User: How does a nanobody grip a site that combines a strand, whose backbone needs hydrogen-bond partners, with a helix bearing both oily and charged side chains? The target comes from a SpoU-type tRNA/rRNA methyltransferase domain-containing protein of Bacilli.

Target: MTNHVVLYEPLMPANTGNIARTCAGTDTVLDLIEPLGFSLDDKHMKRAGLDYWDKVKINKHDSLEDFFSYIAS

Starting nanobody: QVQLVESGGGLVQAGGSLRLSCAASGFTDLIDFVAWYRQAPGKEREWVAAIDLVTGKLRYADSVKGRFTISRDNAKNTVYLQMNSLKPEDTAVYYCNVLVRIYIGAYLPYWGQGTQVTVSA

The two are predicted to dock like this:
Amino acid sequence: MTNHVVLYEPLMPANTGNIARTCAGTDTVLDLIEPLGFSLDDKHMKRAGLDYWDKVKINKHDSLEDFFSYIAS
Amino acid sequence: QVQLVESGGGLVQAGGSLRLSCAASGFTDLIDFVAWYRQAPGKEREWVAAIDLVTGKLRYADSVKGRFTISRDNAKNTVYLQMNSLKPEDTAVYYCNVLVRIYIGAYLPYWGQGTQVTVSA
């Protein structure tokens, strides 16, 4: 069973960055459920402290329903 | 640590009804989302229904809409799945899943052990 942390409509990139760093260190997948209150571009991620975001397993889901369908498997 | 106990499964004839229960203990004030899933033999587990316990919003898969109803009893920390007009294709192990808040907007998923539902023709 793959470990997951789920962010529901996150508003603050700094909080996302802190959680992503923990996920990278623990082989945990980070699931983000839209809408996000920030951009995932490199500039915003670096400002949020997400220097390792390329090394984190991140899934972005357009809706809660899309997440439900994804996590079923 | 949250603990989930599903119950209410059984054998029922097509057209019948069952009510499943998902009783939660531990960290119950931190459960914001509850979902039901099912897995038929040899098939992938699929999402069935969900309740957002913060907003009260209910969500259903197309295959069960109009036949199944998800509800809650906060006094018992229990979420129910009322299954009406059951069909043989509803035969599956039904699982409860909860999203438990660990931080504002951040959750860990927990799964129950499942309860068997068998619908005979």

Expert: All structures and binding effects here are computed predictions, not measurements. Numbering is sequential along each chain rather than by an antibody scheme.

The binder's CDR3 runs along the target strand, making backbone hydrogen bonds to V6 and Y8. Binder A35, Y37, W47 and A50 gather around F68 on the target helix. Each mutant is compared with the incumbent, the best design so far.

User: What does I102→W do? This CDR3 isoleucine only grazes target V5.

Expert: It is computed to be neutral, so the starting design stays. Tryptophan packs against target V5 and T22, while binder Y103 gains contact with I19 but loses its hydrogen bond to N15. These changes may cancel.

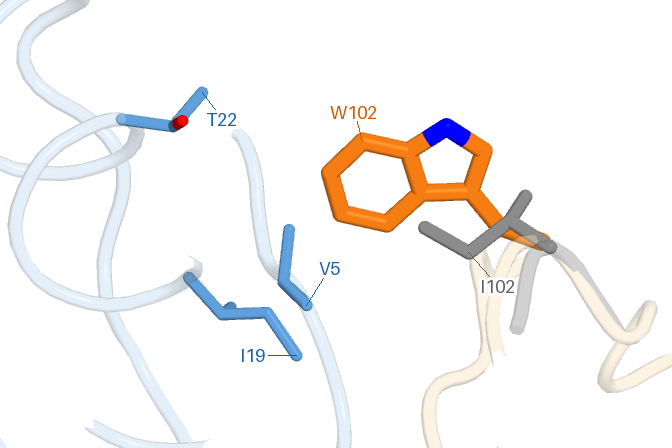
I102→W near target V5, I19 and T22, with the old side chain gray, the new one orange and target residues blue. Only one of the repeated predictions is pictured each time, with dashes for its possible hydrogen bonds; the text counts only contacts that most of the models share.

User: And Y107→V? The tyrosine rests against target Y8, and its backbone bonds to V6.

Expert: This mutation is computed to be unfavorable and is dropped. The mutant has no reliable pose, so its contacts cannot explain why. Valine may be too short to replace the tyrosine.

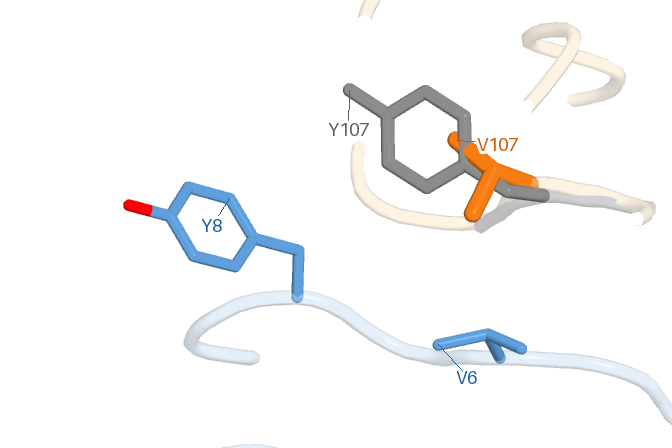
Y107→V near target V6 and Y8.

User: Binder G105 makes a backbone hydrogen bond with target Y8. What about G105→E?

Expert: The effect is computed to be favorable, and this mutant becomes the incumbent. Glutamate keeps that bond, lies against target P10 and hydrogen-bonds to the backbone of L11. Elsewhere, binder W111 gains contact with I71, and Y103 loses its bond to N15. The benefit probably comes from a polar side chain reaching a loop that glycine cannot.

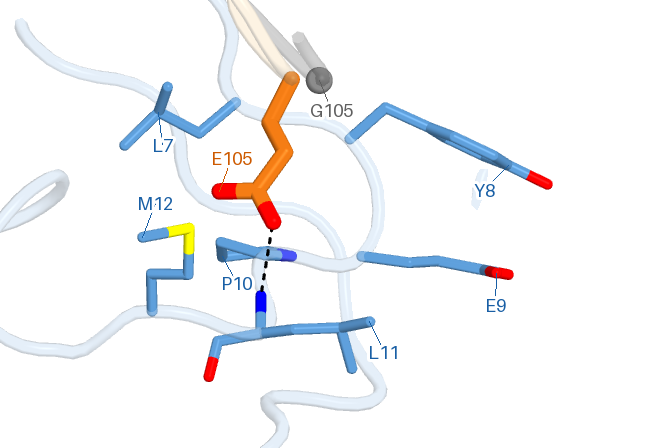
G105→E beside the target stretch from L7 to M12.

User: How does P109→I fare? The proline touches target H4.

Expert: Isoleucine is computed to be favorable and joins E105 in the incumbent. It retains H4 and also reaches target V6, F67 and I71. It likely fills a hydrophobic patch between strand and helix.

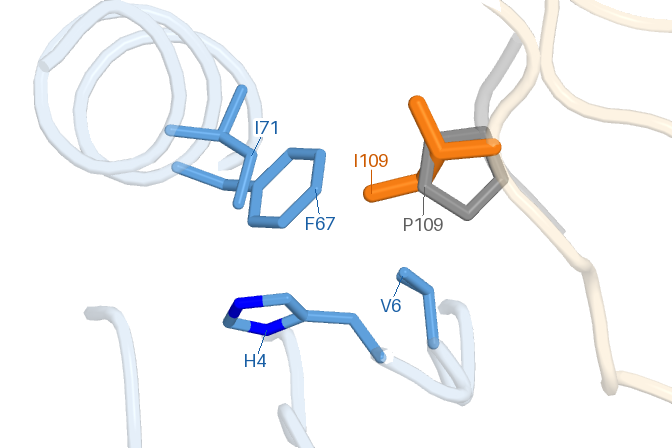
P109→I among target H4, V6, F67 and I71.

User: Binder Y103 leans on target N15. What happens with Y103→N?

Expert: The computed result is about even, so tyrosine stays. Asparagine only brushes target N15 and I19, and a hydrogen bond that binder E105 makes to N15 in the incumbent disappears. The ring seems to contribute little.

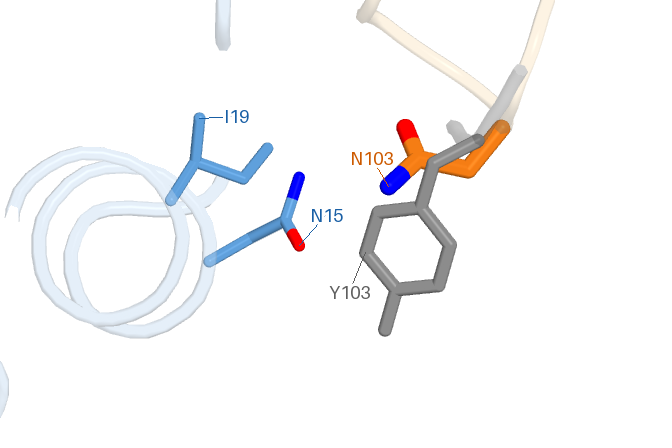
Y103→N near target N15 and I19.

User: In CDR2, A50 contacts target F68. And A50→F?

Expert: It is computed to be neutral and is not kept. The ring covers target L64, E65 and F68, but binder W47 loses E65 and R59 loses L64. Phenylalanine apparently takes over contacts its neighbors already supply.

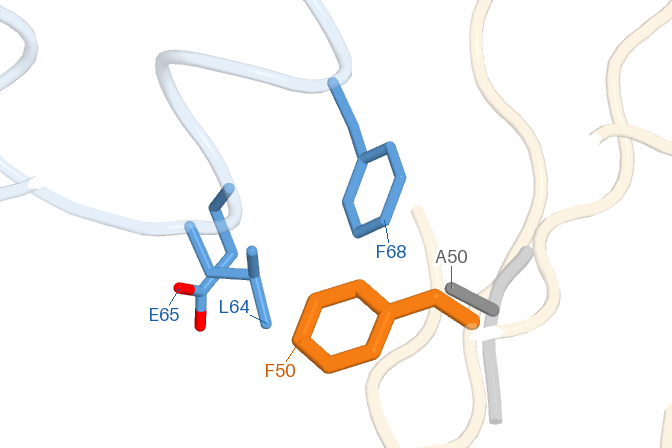
A50→F beside target L64, E65 and F68.

User: What about L108→I, where the leucine sits against target V5?

Expert: This swap is computed to be favorable, so the incumbent now carries E105, I108 and I109. The contacts do not explain it: isoleucine hardly touches target H4 and V5, and binder Y37 loses its hydrogen bond to the F68 backbone. Perhaps a β-branched residue helps keep CDR3 extended.

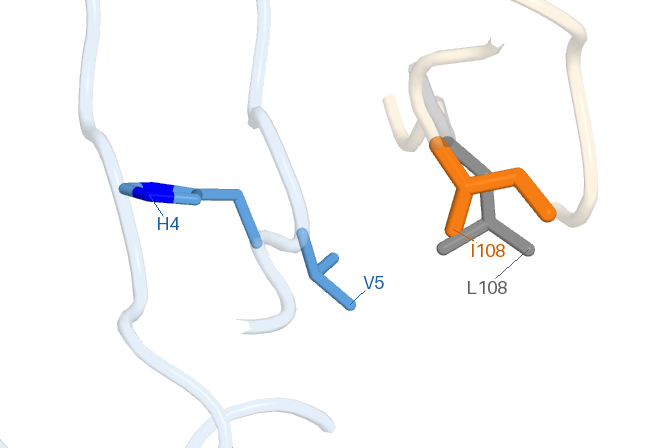
L108→I near target H4 and V5.

User: In this incumbent, I109 packs against target V6 and I71. What does I109→T do?

Expert: Threonine is computed to be unfavorable, and isoleucine remains. The new residue makes no lasting target contact, and binder W111 loses I71, although Y37 regains its bond to the F68 backbone. A smaller, polar side chain probably leaves the oily patch poorly covered.

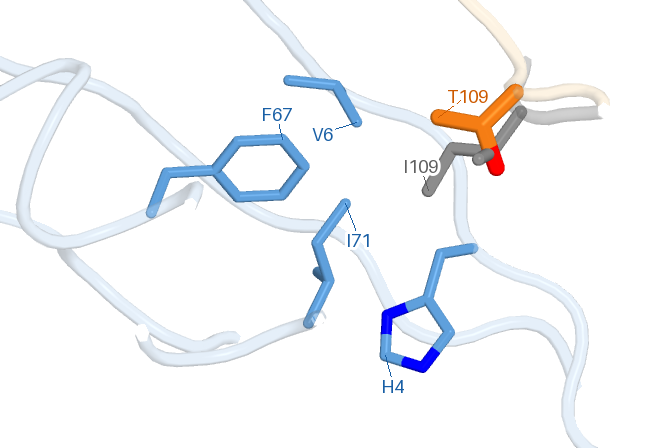
I109→T among target H4, V6, F67 and I71.

User: How about Y107→K, at the tyrosine that bonds to the target V6 backbone and packs against Y8?

Expert: Predicted binding is essentially unchanged, as is the incumbent. Lysine keeps the V6 bond without the Y8 packing. Binder L99 gains V6 and E105 gains M12, while Y103 loses N15 and E105 loses its backbone bond with Y8. A ring appears unnecessary here, and lysine's length may provide something valine lacks.

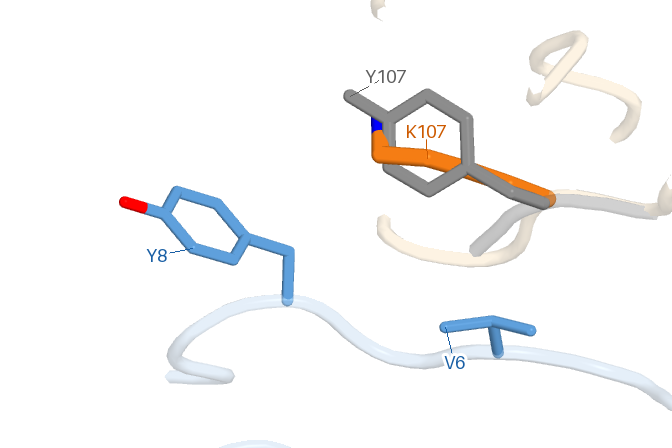
Y107→K near target V6 and Y8.

User: Binder A106 lightly touches target V5, V6, L7 and I19. What comes of A106→F?

Expert: It is computed to be strongly unfavorable and is discarded. Phenylalanine does pack against target L7, N15 and I19, but more contact need not mean a better fit. Alanine seems to face a confined space, where a ring could strain the neighboring backbone pairing.

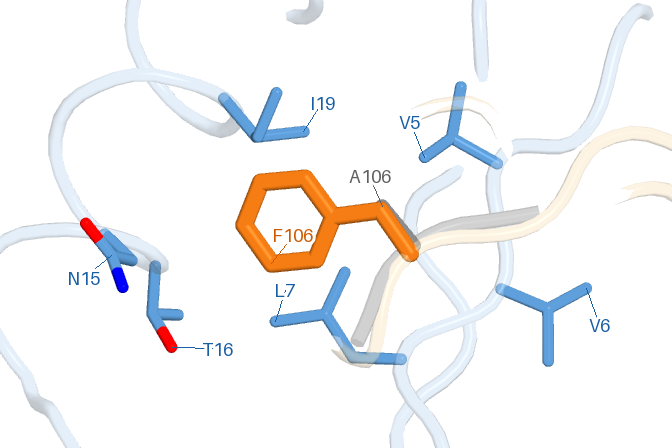
A106→F among target V5, V6, L7, N15, T16 and I19.

User: And R59→H? This CDR2 arginine lies on target L64 and E65, forming a salt bridge with the latter.

Expert: The mutation is computed to be neutral, leaving arginine in place. Histidine touches both residues and hydrogen-bonds to E65, while binder Y37 loses contact with F68. A hydrogen bond can apparently stand in for the salt bridge.

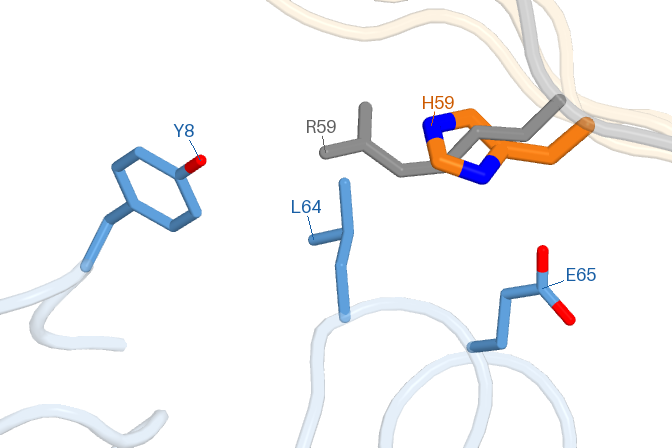
R59→H near target Y8, L64 and E65.

User: What does Y103→M do, given the tyrosine's contact with target N15?

Expert: It makes no clear computed difference and is not adopted. Methionine settles against target I19 instead, seemingly exchanging one modest contact for another.

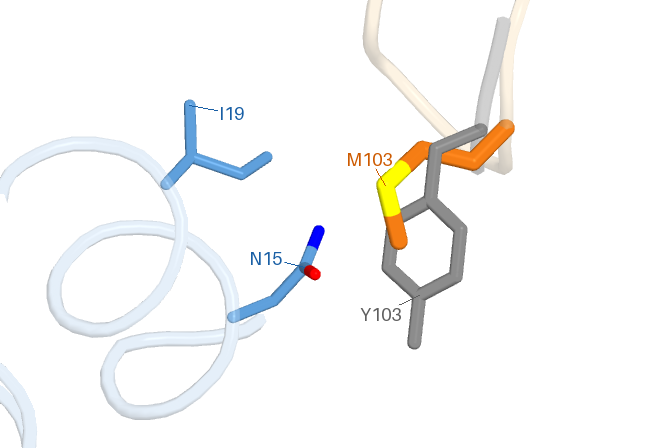
Y103→M near target N15 and I19.

User: Binder L99 packs against target F67. What about L99→D?

Expert: Aspartate is computed to be highly unfavorable, so leucine stays. No trustworthy pose emerges to show new contacts. A plausible cause is the cost of stripping water from a carboxylate beside a phenyl ring that cannot compensate for it.

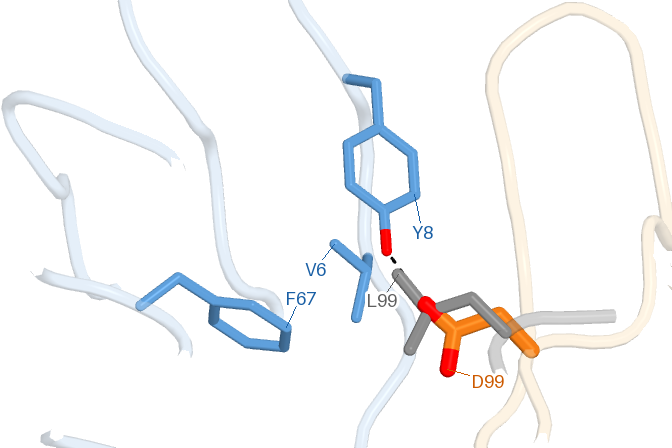
L99→D near target V6, Y8 and F67.

User: How does I109→W compare with the isoleucine on target V6 and I71?

Expert: The two are computed to be about equal, and isoleucine is retained. Tryptophan contacts target H4, V6, F67 and I71, and binder Y37 recovers its bond to the F68 backbone. Together with proline and threonine, this suggests that the patch rewards a sizable hydrophobic residue, with no further gain from extra bulk.

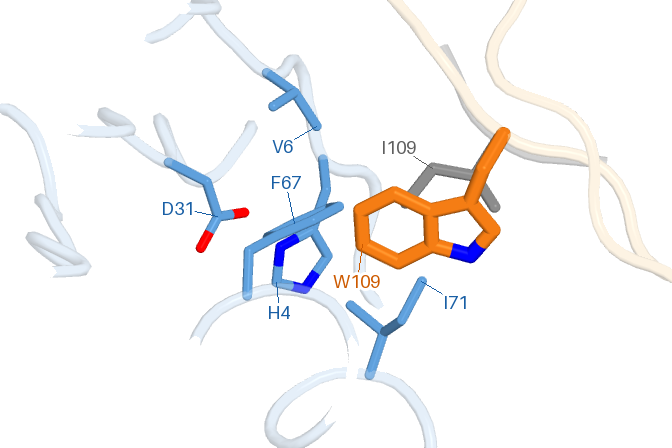
I109→W among target H4, V6, D31, F67 and I71.

User: And Y107→W, replacing the tyrosine that meets target Y8 and the V6 backbone?

Expert: That mutant is computed to be unfavorable and is set aside. Tryptophan keeps the backbone bond and packs against target V6, L7 and Y8. Binder L99 gains V6, and E105 gains M12 but loses its backbone bond with Y8. The neutral lysine mutant shares those shifts, so they cannot alone explain the result. The position may need length without the width of an indole.

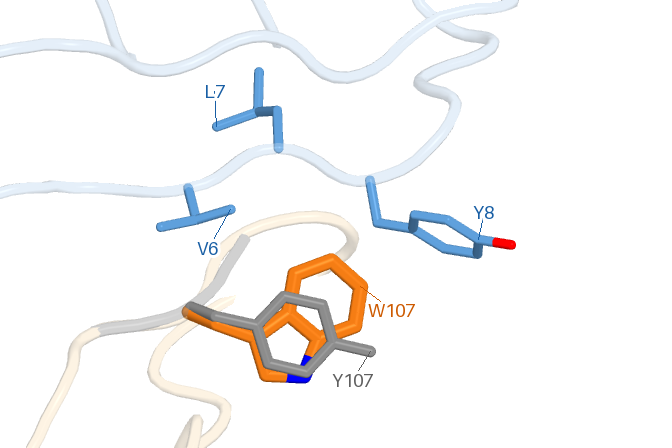
Y107→W beside target V6, L7 and Y8.

User: What happens when Y103→L replaces the ring resting on target N15?

Expert: Leucine is computed to be neutral, and the incumbent stands. Like methionine, it contacts target I19 instead, apparently an even trade.

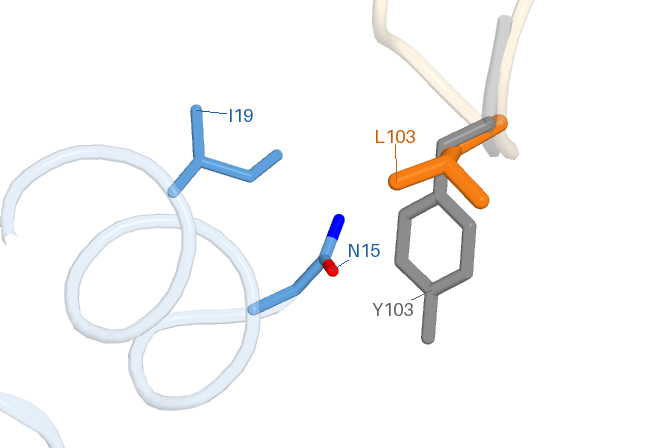
Y103→L near target N15 and I19.

User: And Y103→F, which removes just the hydroxyl from that tyrosine beside target N15?

Expert: This is computed to be neutral too, so it is not carried forward. Phenylalanine preserves the N15 contact, suggesting that the hydroxyl is dispensable.

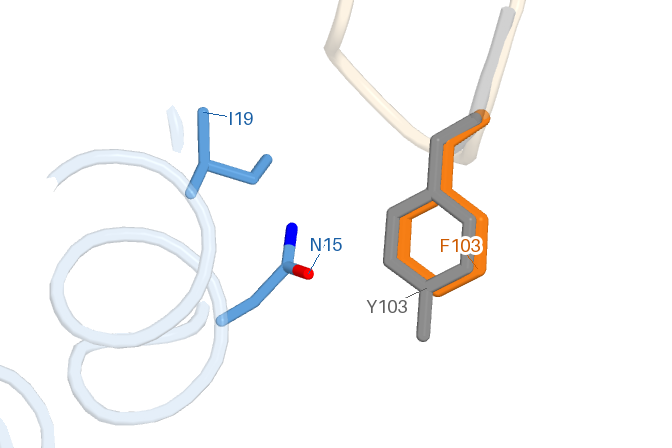
Y103→F near target N15 and I19.

User: Which design comes out best?

Expert: The one with G105→E + L108→I + P109→I. It is computed to be far more favorable than the start, and its predicted interface is confident.

Final nanobody: QVQLVESGGGLVQAGGSLRLSCAASGFTDLIDFVAWYRQAPGKEREWVAAIDLVTGKLRYADSVKGRFTISRDNAKNTVYLQMNSLKPEDTAVYYCNVLVRIYIEAYIIYWGQGTQVTVSA

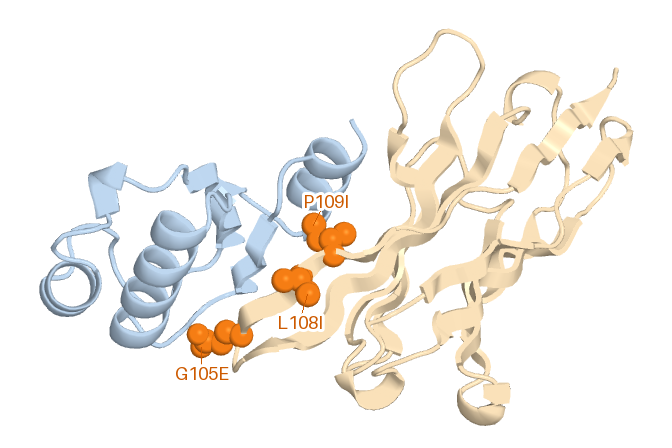
The whole final complex, with the target pale blue, the binder pale orange and side chains that differ from the start as orange spheres.

User: So what does this target want from a binder?

Expert: The predictions favor a CDR3 that pairs with the target strand, through the backbones of binder 105 and 107 at target Y8 and V6. Glutamate at 105 adds hydrogen bonds to target L11 and N15. Position 106 does better with small alanine, 107 with tyrosine or lysine, and 108 with isoleucine.

They also favor hydrophobic cover where strand meets helix: leucine at binder 99 against target F67, and isoleucine or tryptophan at 109 against V6 and I71. Binder A35, Y37, W47 and A50 surround target F68, though only A50 is varied here. Arginine or histidine at binder 59 gives target E65 a polar partner.

Binder 103 tolerates varied side chains, and extra bulk at 50 or 102 brings no predicted gain. The changes to avoid are above all aspartate at 99 and a bulky ring at 106, followed by threonine at 109 and valine or tryptophan at 107.